Side-chain changes in a nanobody directed at an acyl-CoA thioesterase

The target is an acyl-CoA thioesterase from Candidatus Hydrogenedentes, with this sequence: MQRAQGGARPLLVGRPIQIQPYDIDFAAHVNNAVYVRWLEDLRMDMLRAYCPMRPLMEEGLAPVVAATHIRYVKPLKLFDAPVGRMWCAEMGRATLTLEAEIAVGDTVYTAATQRVMMVNWRTEKAARVPLELRERFAREAGP

The site includes a strand running from Val13 through Gly14 and Arg15 to Pro16, flanked by loop residues Leu12 and Gln18. It also takes in strand residues Val83 and Arg85 and helical residues Asp45, Arg48 and Ala49.

The binder is a 113-residue nanobody (VHH) that starts from this sequence: QVQLVESGGGLVQPGRSLRLSCAASGYISPPDSVAWYRQAPGKQRELVASILDEKRIEYADSVKGRFTISRDNGKNTVYLQMNSLKPEDTAVYYCNVINGDYWGQGTQVTVSS

Modelled complex:
């Protein structure tokens, strides 16, 4: 189990988030379920950026989200222009702890953590995190 | 440290085209998203387009079909092709490397008849 040090953010991805009118509930705030979709978008960006899909498909590996924790510090509204960022804060043999922030300017509006387990769907057992992800995490995890 | 320099702005008539460039003086990894923002006087800065890679491109509704974002990782440069320009496109255009939150100084685009 290795944890990122010194404020490092291994495997960092980021994207602007466009809030749509259909994302807004009757309280004029972004619906809580929408945040989960934004986390999925960030996670898919991370996989596309750092992990070739061919080894995952050929070995029968699937990342499975085991837990999601979201803290709604400040509600987002229709005309806010947030940026979502996600990184891997901690990596074990078969697990990743992903952290995310959704911010407007310098202000964090939402903080989240997702625990991800690599699973081989053919054997139904935990599988090791792919080499490419492990190597990049090690290089970027800080001093 | 990444430094960004925008270029390609200018004064053009409505219906014409401009191509903006954002050149980076440091390594921009393919995983790092780059966005173009614009800010008109007295208005908030707004997203125009963003690109992570050729399959992950987003546009603001107001520019879809007219603007095209692209990147050349070999030259550490991101482009914004702006076609069918309208007066409401008048703004300072900024490029931004999202992960590190690096910004350029901006380039002025003025669309005027």
């Amino acid at each position: 189990m290795q944890r990122a040090q010194g404020g490092a953010r291994p495997l960092l991805v980021g994207r602007p988030i466009q809030i749509q009118p259909y994302d807004i509930d009757f309280a004029a705030h972004v619906n809580n379920a929408v945040y989960v979709r934004w986390l999925e978008d960030l996670r898919m960006d991370m996989l596309r950026a750092y992990c070739p899909m061919r080894p995952l498909m050929e070995e029968g590996l699937a990342p499975v989200v085991a837990a999601t924790h979201i803290r709604y510090v400040k509600p987002l509204k229709l005309f806010d222009a947030p940026v979502g960022r996600m990184w891997c804060a901690e990596m074990g043999r078969a697990t990743l702890t992903l952290e995310a922030e959704i911010a407007v300017g310098d202000t964090v509006y939402t903080a989240a953590t997702q625990r991800v387990m690599m699973v081989n769907w053919r054997t139904e057992k935990a599988a090791r995190v792919p080499l490419e992800l492990r190597e990049r995490f090690a290089r970027e995890a800080g001093p | 440290q990444v430094q960004l320099v925008e270029s390609g702005g200018g004064l053009v008539q409505p219906g014409r085209s401009l191509r903006l460039s954002c050149a980076a003086s440091g390594y921009i990894s393919p995983p790092d998203s780059v966005a173009w923002y614009r800010q008109a006087p007295g208005k908030q800065r707004e997203l125009v387009a963003s690109i992570l890679d050729e399959k992950r491109i987003e546009y603001a509704d107001s520019v879809k079909g007219r603007f095209t974002i692209s990147r050349d990782n070999g030259k550490n440069t991101v482009y914004l092709q702006m076609n069918s320009l309208k007066p409401e496109d008048t703004a300072v255009y900024y490029c931004n490397v999202i992960n590190g939150d690096y910004w350029g100084q901006g380039t002025q685009v003025t669309v005027s008849s």

Numbering is sequential along each chain and follows no antibody scheme. All structures and effects on binding are computed estimates, untested by experiment. Each round modifies the current lead, meaning the best design so far.

Round 1 makes the change I57T in CDR2, where Ile57 has no persistent contact with the target. The variant is predicted to perform better than the starting design and becomes the current lead. Thr57 makes no lasting contact either. Elsewhere, binder Leu52 shifts from target Asp45 to Arg15, and binder Asn99 loses its hydrogen bond to the target's Gly14 backbone. The benefit may be indirect, as these contacts do not explain it.

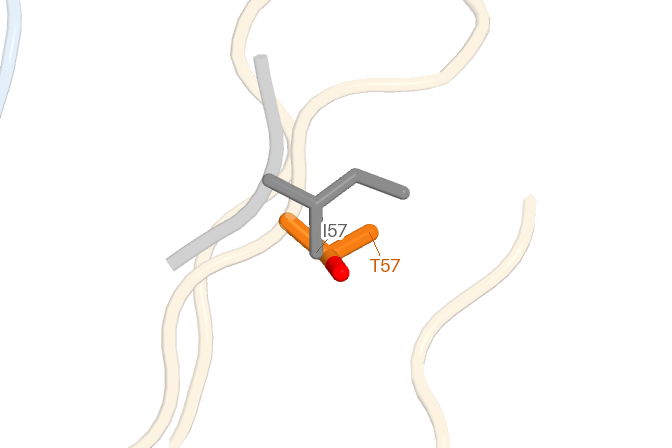
The I57T change, with the old side chain gray and the new one orange; target residues, blue in other close-ups, are too distant to appear. In every panel, a dashed line is a polar contact in that particular model; the text follows the consensus of the predictions, so the two can differ.

Round 2 tests E58I+G100L. Glu58 in CDR2 forms a salt bridge with target Arg15, while Gly100 in CDR3 has no regular partner. With these changes, the binder is expected to bind much less tightly. Modelling finds no reliable placement for it. Losing the charge pair that this lead uses, or adding bulk at a flexible glycine, could be responsible.

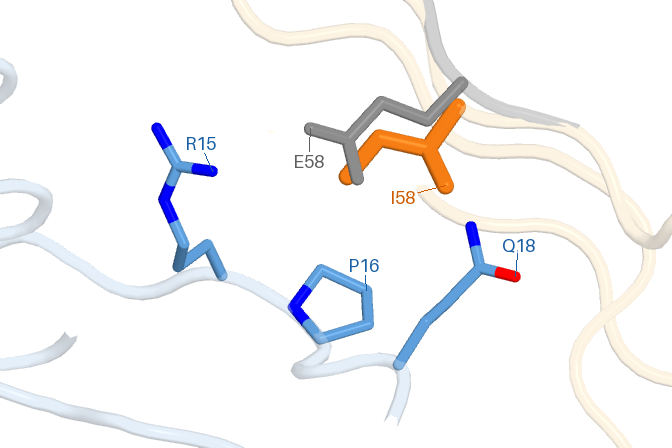
Binder change E58I with target Arg15, Pro16 and Gln18.

Round 3 introduces A35Y in CDR1, where Ala35 just grazes target Pro16. Modelled with the target, the variant is seemingly a far weaker binder. Its position is uncertain, but a plausible reading is that the space beside Pro16 accepts a methyl group and cannot house an aromatic ring.

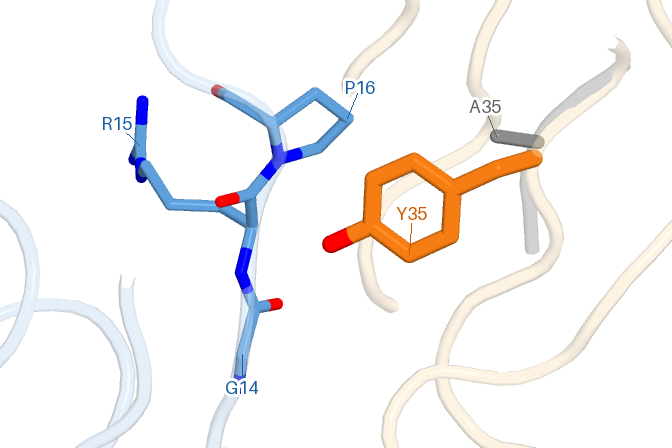
Binder change A35Y with target Gly14, Arg15 and Pro16.

Round 4 combines S33D+S50L+L52I. Ser33 in CDR1 hydrogen-bonds to the backbone of target Gly14, and in CDR2, Ser50 and Leu52 rest against target Pro16 and Arg15, respectively. The variant is predicted to perform far worse than the current lead. No convincing complex emerges. Burying a charge near the target backbone may be costly, although either CDR2 change could also spoil the fit.

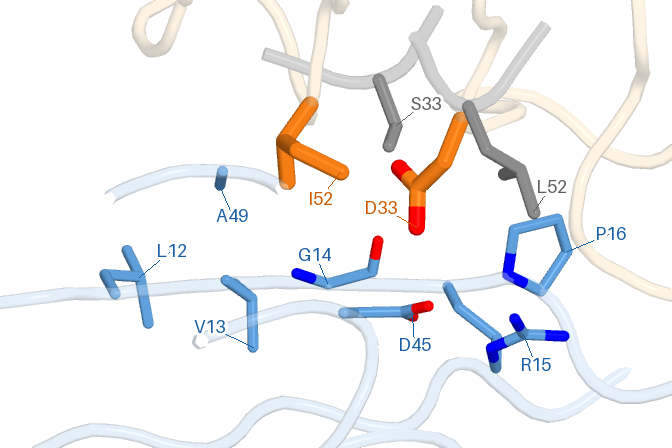
S33D and L52I with target residues including Gly14, Arg15, Pro16 and Asp45.

Round 5 tests E58N+I98Q. Glu58 pairs with target Arg15, while Ile98 in CDR3 lies across target Gly14, Arg15 and Pro16 and makes a backbone hydrogen bond to Arg85. Binding is expected to be much looser. The model leaves the orientation unresolved. The pair removes both a charge and a nonpolar packing surface, and either loss might account for the result.

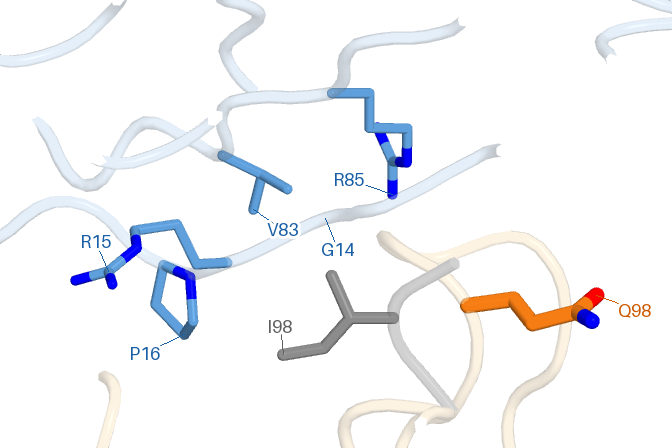
I98Q with target Gly14, Arg15, Pro16, Val83 and Arg85.

Round 6 tests S33N+I98Q, replacing the same isoleucine along with the serine that bonds to target Gly14. In the model, this variant appears to be a much weaker binder, so the I57T design remains the lead. Again there is no dependable arrangement to inspect. The shared I98Q change suggests that a polar amide suits this patch poorly, but it is never tested alone.

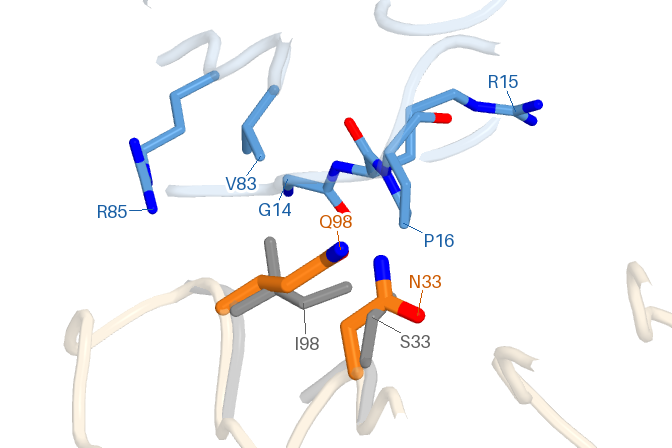
I98Q and S33N with target Gly14 to Pro16, Val83 and Arg85.

Round 7 combines S33Y+L52N+N99A. Ser33 bonds to target Gly14, and Leu52 leans on target Arg15. Asn99 in CDR3 contacts target Leu12 and Val13 and hydrogen-bonds to the Leu12 backbone. Against the target, the variant is predicted to perform better than the current lead, and all three changes are carried forward.

Tyr33 now hydrogen-bonds to target Arg15 and lies against both it and Pro16, while Asn52 only brushes target Arg48. Ala99 keeps the packing on target Leu12 and Val13 and adds a backbone hydrogen bond to Arg85. The binder also engages the helix more fully: its Pro31 reaches target Asp45, its Asp53 forms a salt bridge with target Arg48, and its Glu54 settles against that arginine. Meanwhile, binder Ser50 leaves target Pro16, and framework Leu47 leaves both Pro16 and Gln18. The nanobody seems to reseat itself favorably, though no single change can take the credit.

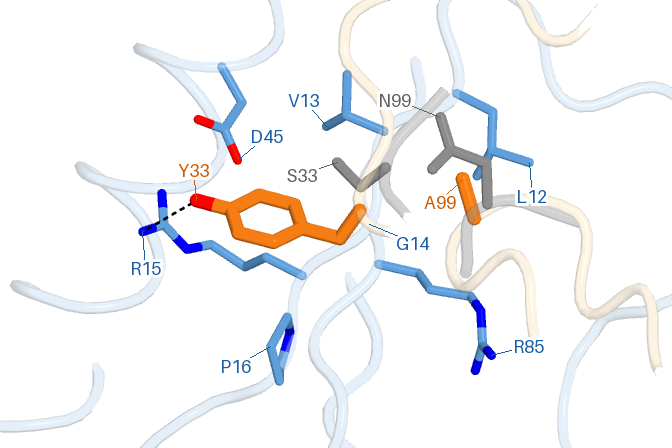
N99A and S33Y with target Leu12 to Pro16, Asp45 and Arg85.

Round 8 makes the single change Y33I, replacing the tyrosine that bonds to target Arg15 and covers Pro16. The binder is expected to bind less tightly. Ile33 still touches both residues but cannot form the hydrogen bond. Binder Leu47 regains target Pro16, while binder Pro31 and Ile98 lose target Asp45 and Val83, respectively. Tyrosine probably helps by combining a flat packing surface with a polar tip.

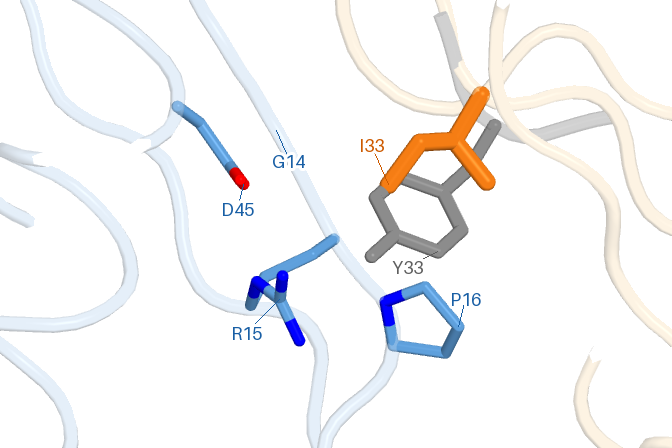
Y33I with target Gly14, Arg15, Pro16 and Asp45.

Round 9 tests Y33W+E54Y+D101W. Tyr33 engages target Arg15 and Pro16, and Glu54 in CDR2 forms a salt bridge with target Arg48. Asp101 in CDR3 pairs with target Arg3 and Arg85 but also lies near the like-charged target Asp106. As modelled, the variant is seemingly a far weaker binder. It adopts no well-defined binding mode, perhaps because it gives up salt bridges while introducing three larger side chains.

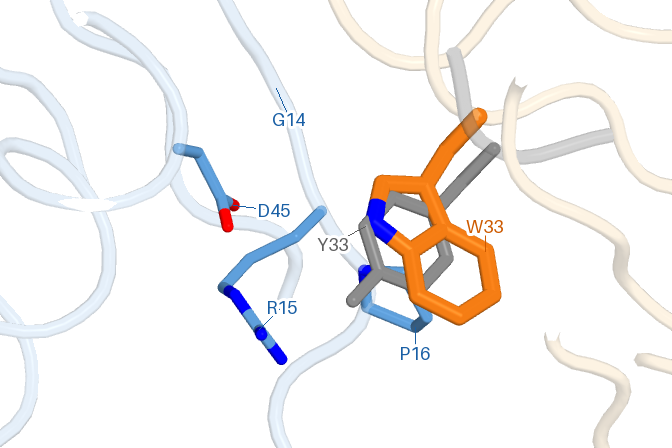
Y33W with target Gly14, Arg15, Pro16 and Asp45.

Round 10 tests P31S+I98L. Pro31 in CDR1 nestles among target Val13, Asp45, Arg48 and Ala49, and Ile98 covers target Gly14 to Pro16 and Val83. The variant is predicted to perform worse than the current lead. Ser31 only skims the helix, and Leu98 loses target Gly14 while keeping the other contacts. Looser packing at either position could explain the decline.

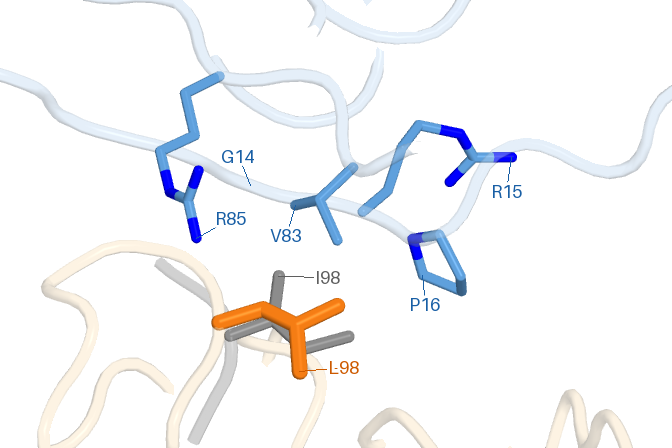
I98L with target Gly14, Arg15, Pro16, Val83 and Arg85.

Round 11 introduces E54W at the glutamate that both rests on target Arg48 and pairs with its charge. With E54W, the binder is expected to bind less tightly. Trp54 still lies against the arginine, but the salt bridge is gone, as is the one between binder Asp101 and target Arg3. Contact alone apparently does not replace a complementary charge here.

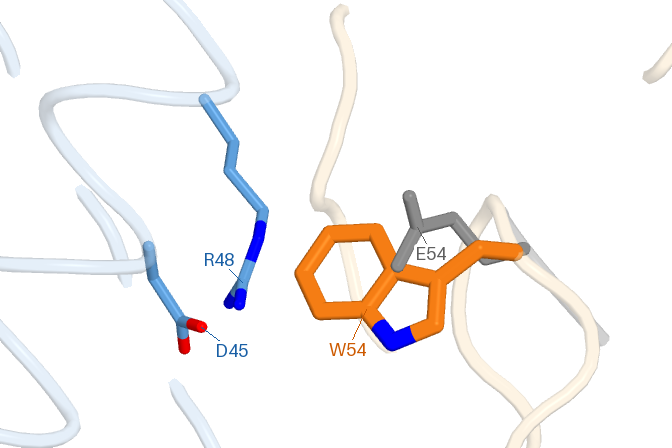
E54W with target Asp45 and Arg48.

Round 12 combines P31V+A99S+D101S. Pro31 sits against the target helix and Val13, Ala99 contacts target Leu12, Val13 and Arg85, and Asp101 pairs with target Arg3 and Arg85. The modelled variant looks like a weaker binder. Val31 keeps the helix but loses Val13, Ser99 keeps its packing without the backbone bond to Arg85, and Ser101 has no stable partner. Binder Tyr33 also loses its hydrogen bond, and target Arg48 loses its salt bridge to Asp53 and packing with Glu54. The cost may reflect this general loosening.

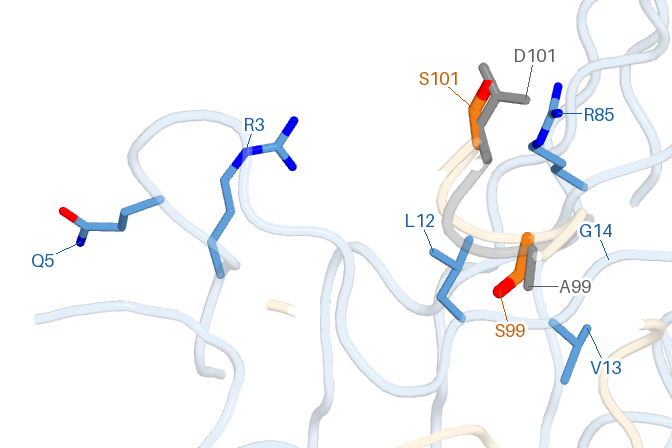
A99S and D101S with target residues including Arg3, Leu12, Val13 and Arg85.

Round 13 tests S29D+D53N. Ser29 in CDR1 has only a glancing contact with target Arg136, whereas Asp53 in CDR2 forms a salt bridge with target Arg48. The variant is predicted to perform far worse than the current lead. It cannot be placed on the target with confidence. Neutralizing Asp53 is a plausible cause, but the new charge at position 29 may contribute.

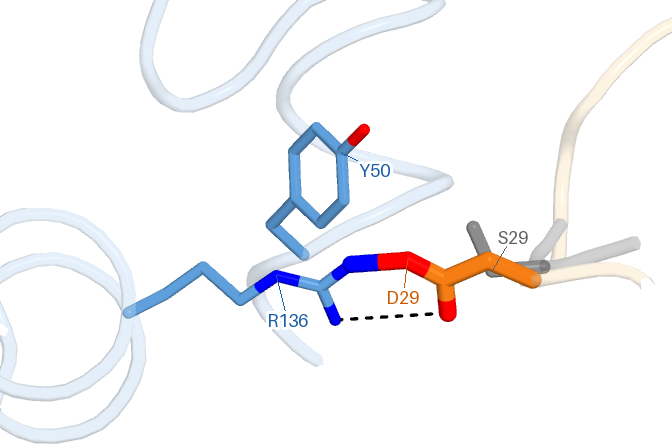
S29D with target Tyr50 and Arg136.

Round 14 makes the change Y59F in CDR2, where Tyr59 now only brushes target Gln18. The binder is expected to bind about as tightly, and the lead is unchanged. Phe59 has no sustained target contact, suggesting that the tyrosine hydroxyl contributes little.

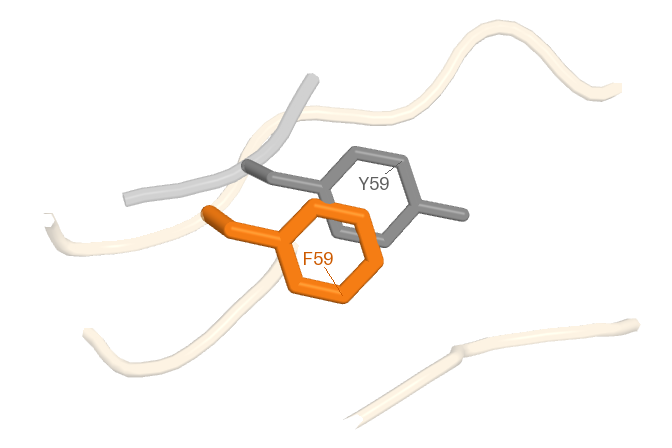
Y59F, with no target residue near enough to be shown.

Round 15 tries Y59N at the same tyrosine beside target Gln18. Modelled in complex with the target, the variant is seemingly no different as a binder, and Tyr59 is retained. Asn59 also makes no lasting contact, so the ring appears dispensable for the predicted binding as well.

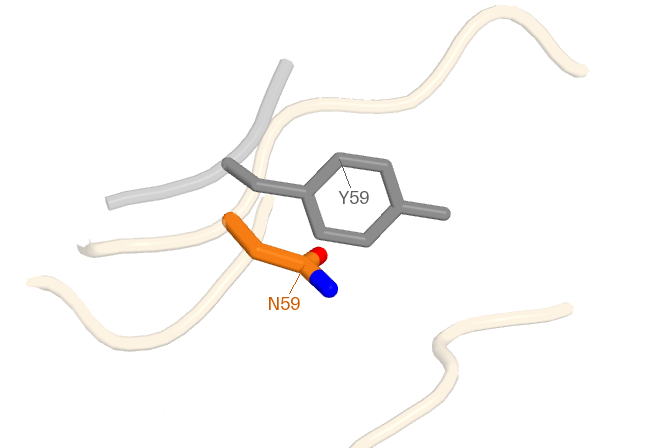
Y59N, with no target residue within drawing range.

Round 16 combines P31D+A99L+G100M. Pro31 contacts target Val13, Asp45, Arg48 and Ala49. Ala99 rests on target Leu12 and Val13 and bonds to Arg85, and Gly100 grazes Leu12. The variant is predicted to perform far worse than the current lead. No trustworthy geometry is obtained. Asp31 might be repelled by target Asp45, and the larger CDR3 side chains might crowd the strand.

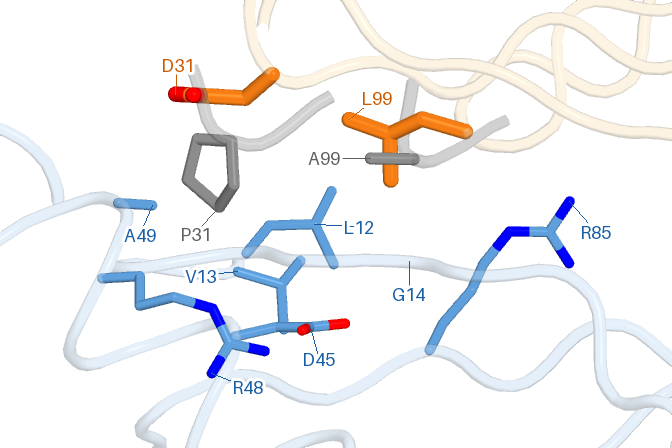
A99L and P31D with target Leu12 to Gly14, Asp45, Arg48, Ala49 and Arg85.

Round 17 tests P30F+D53E+E58D. Pro30 in CDR1 lightly touches target Ala49, and Asp53 pairs with target Arg48. In this lead, Glu58 rests on target Gln18 and no longer pairs with Arg15. The binder is expected to bind less tightly. Asp58 gains a hydrogen bond to Gln18, but Phe30 finds no steady partner, and Glu53 trades the salt bridge for a faint contact with Ala49. Side-chain length may therefore matter at position 53, although the changes are not separated.

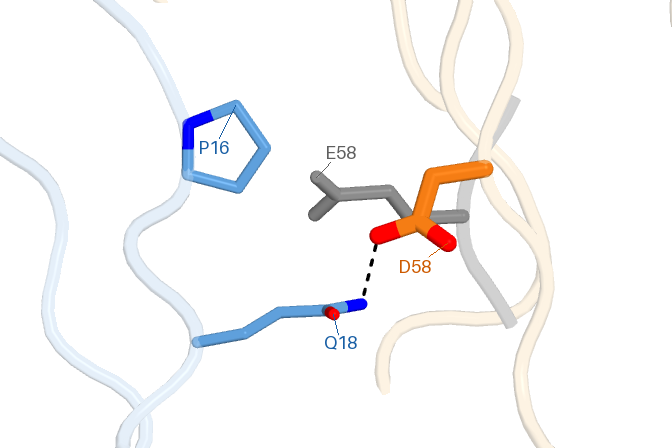
E58D with target Pro16 and Gln18.

Round 18 tests E58I+D101N. Glu58 lies against target Gln18, and Asp101 pairs with target Arg3 and Arg85 while sitting near target Asp106. Modelled in complex with the target, the variant is seemingly a stronger binder, and both changes are kept. Ile58 contacts target Pro16 as well as Gln18. Asn101 gives up the salt bridges but lies against Arg85 and hydrogen-bonds to it. Added nonpolar packing, relief of repulsion from Asp106, or both may explain the gain. The contrast with round 2 could arise because E58I there removes a salt bridge and comes with G100L.

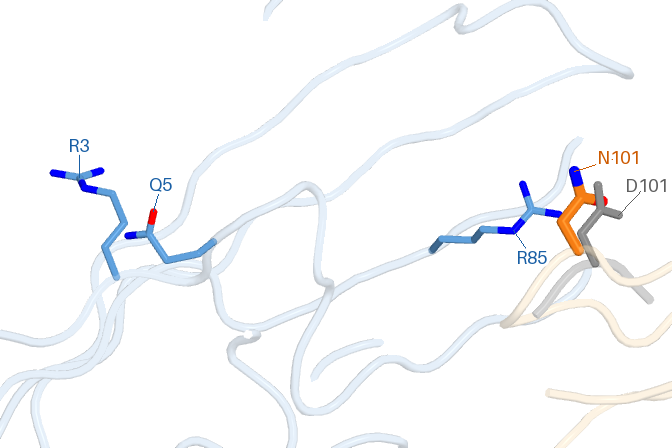
D101N with target Arg3, Gln5 and Arg85.

The best design overall is the round 18 variant, carrying S33Y+L52N+I57T+E58I+N99A+D101N. It is predicted to bind far better than the starting design, with moderate confidence in the modelled interface.

Its sequence is: QVQLVESGGGLVQPGRSLRLSCAASGYISPPDYVAWYRQAPGKQRELVASINDEKRTIYADSVKGRFTISRDNGKNTVYLQMNSLKPEDTAVYYCNVIAGNYWGQGTQVTVSS

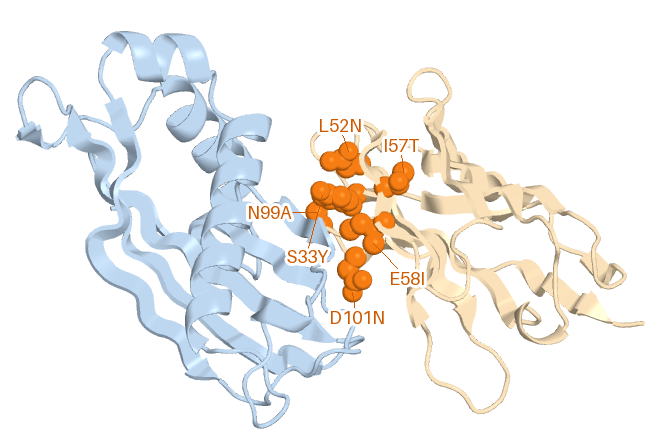
The whole final complex, with the target pale blue, the binder pale orange and side chains that differ from the start as orange spheres.

The predictions favor a binder that covers the target from Leu12 to Gln18 with closely fitting, mostly nonpolar side chains. Binder Ile98 spans Gly14 to Pro16 and Val83, a small Ala99 fits against Leu12 and Val13, and Ile58 meets Pro16 and Gln18. At binder position 33, tyrosine is preferred to isoleucine, probably because it also hydrogen-bonds to target Arg15. At the target helix, the favored arrangement is proline at binder position 31, with the acidic Asp53 and Glu54 paired to target Arg48. Target Arg85 is served by backbone hydrogen bonds with binder positions 98 and 99 and a neutral amide at 101. Threonine is favored at binder position 57 without steady contact, while position 59 tolerates both replacements tried.

The predictions argue against tyrosine at binder position 35 and against giving up the salt bridges to target Arg48. Less certainly, because the changes come in combinations, they also disfavor replacing binder Pro31 or Ile98 and adding bulky side chains at positions 99 to 101.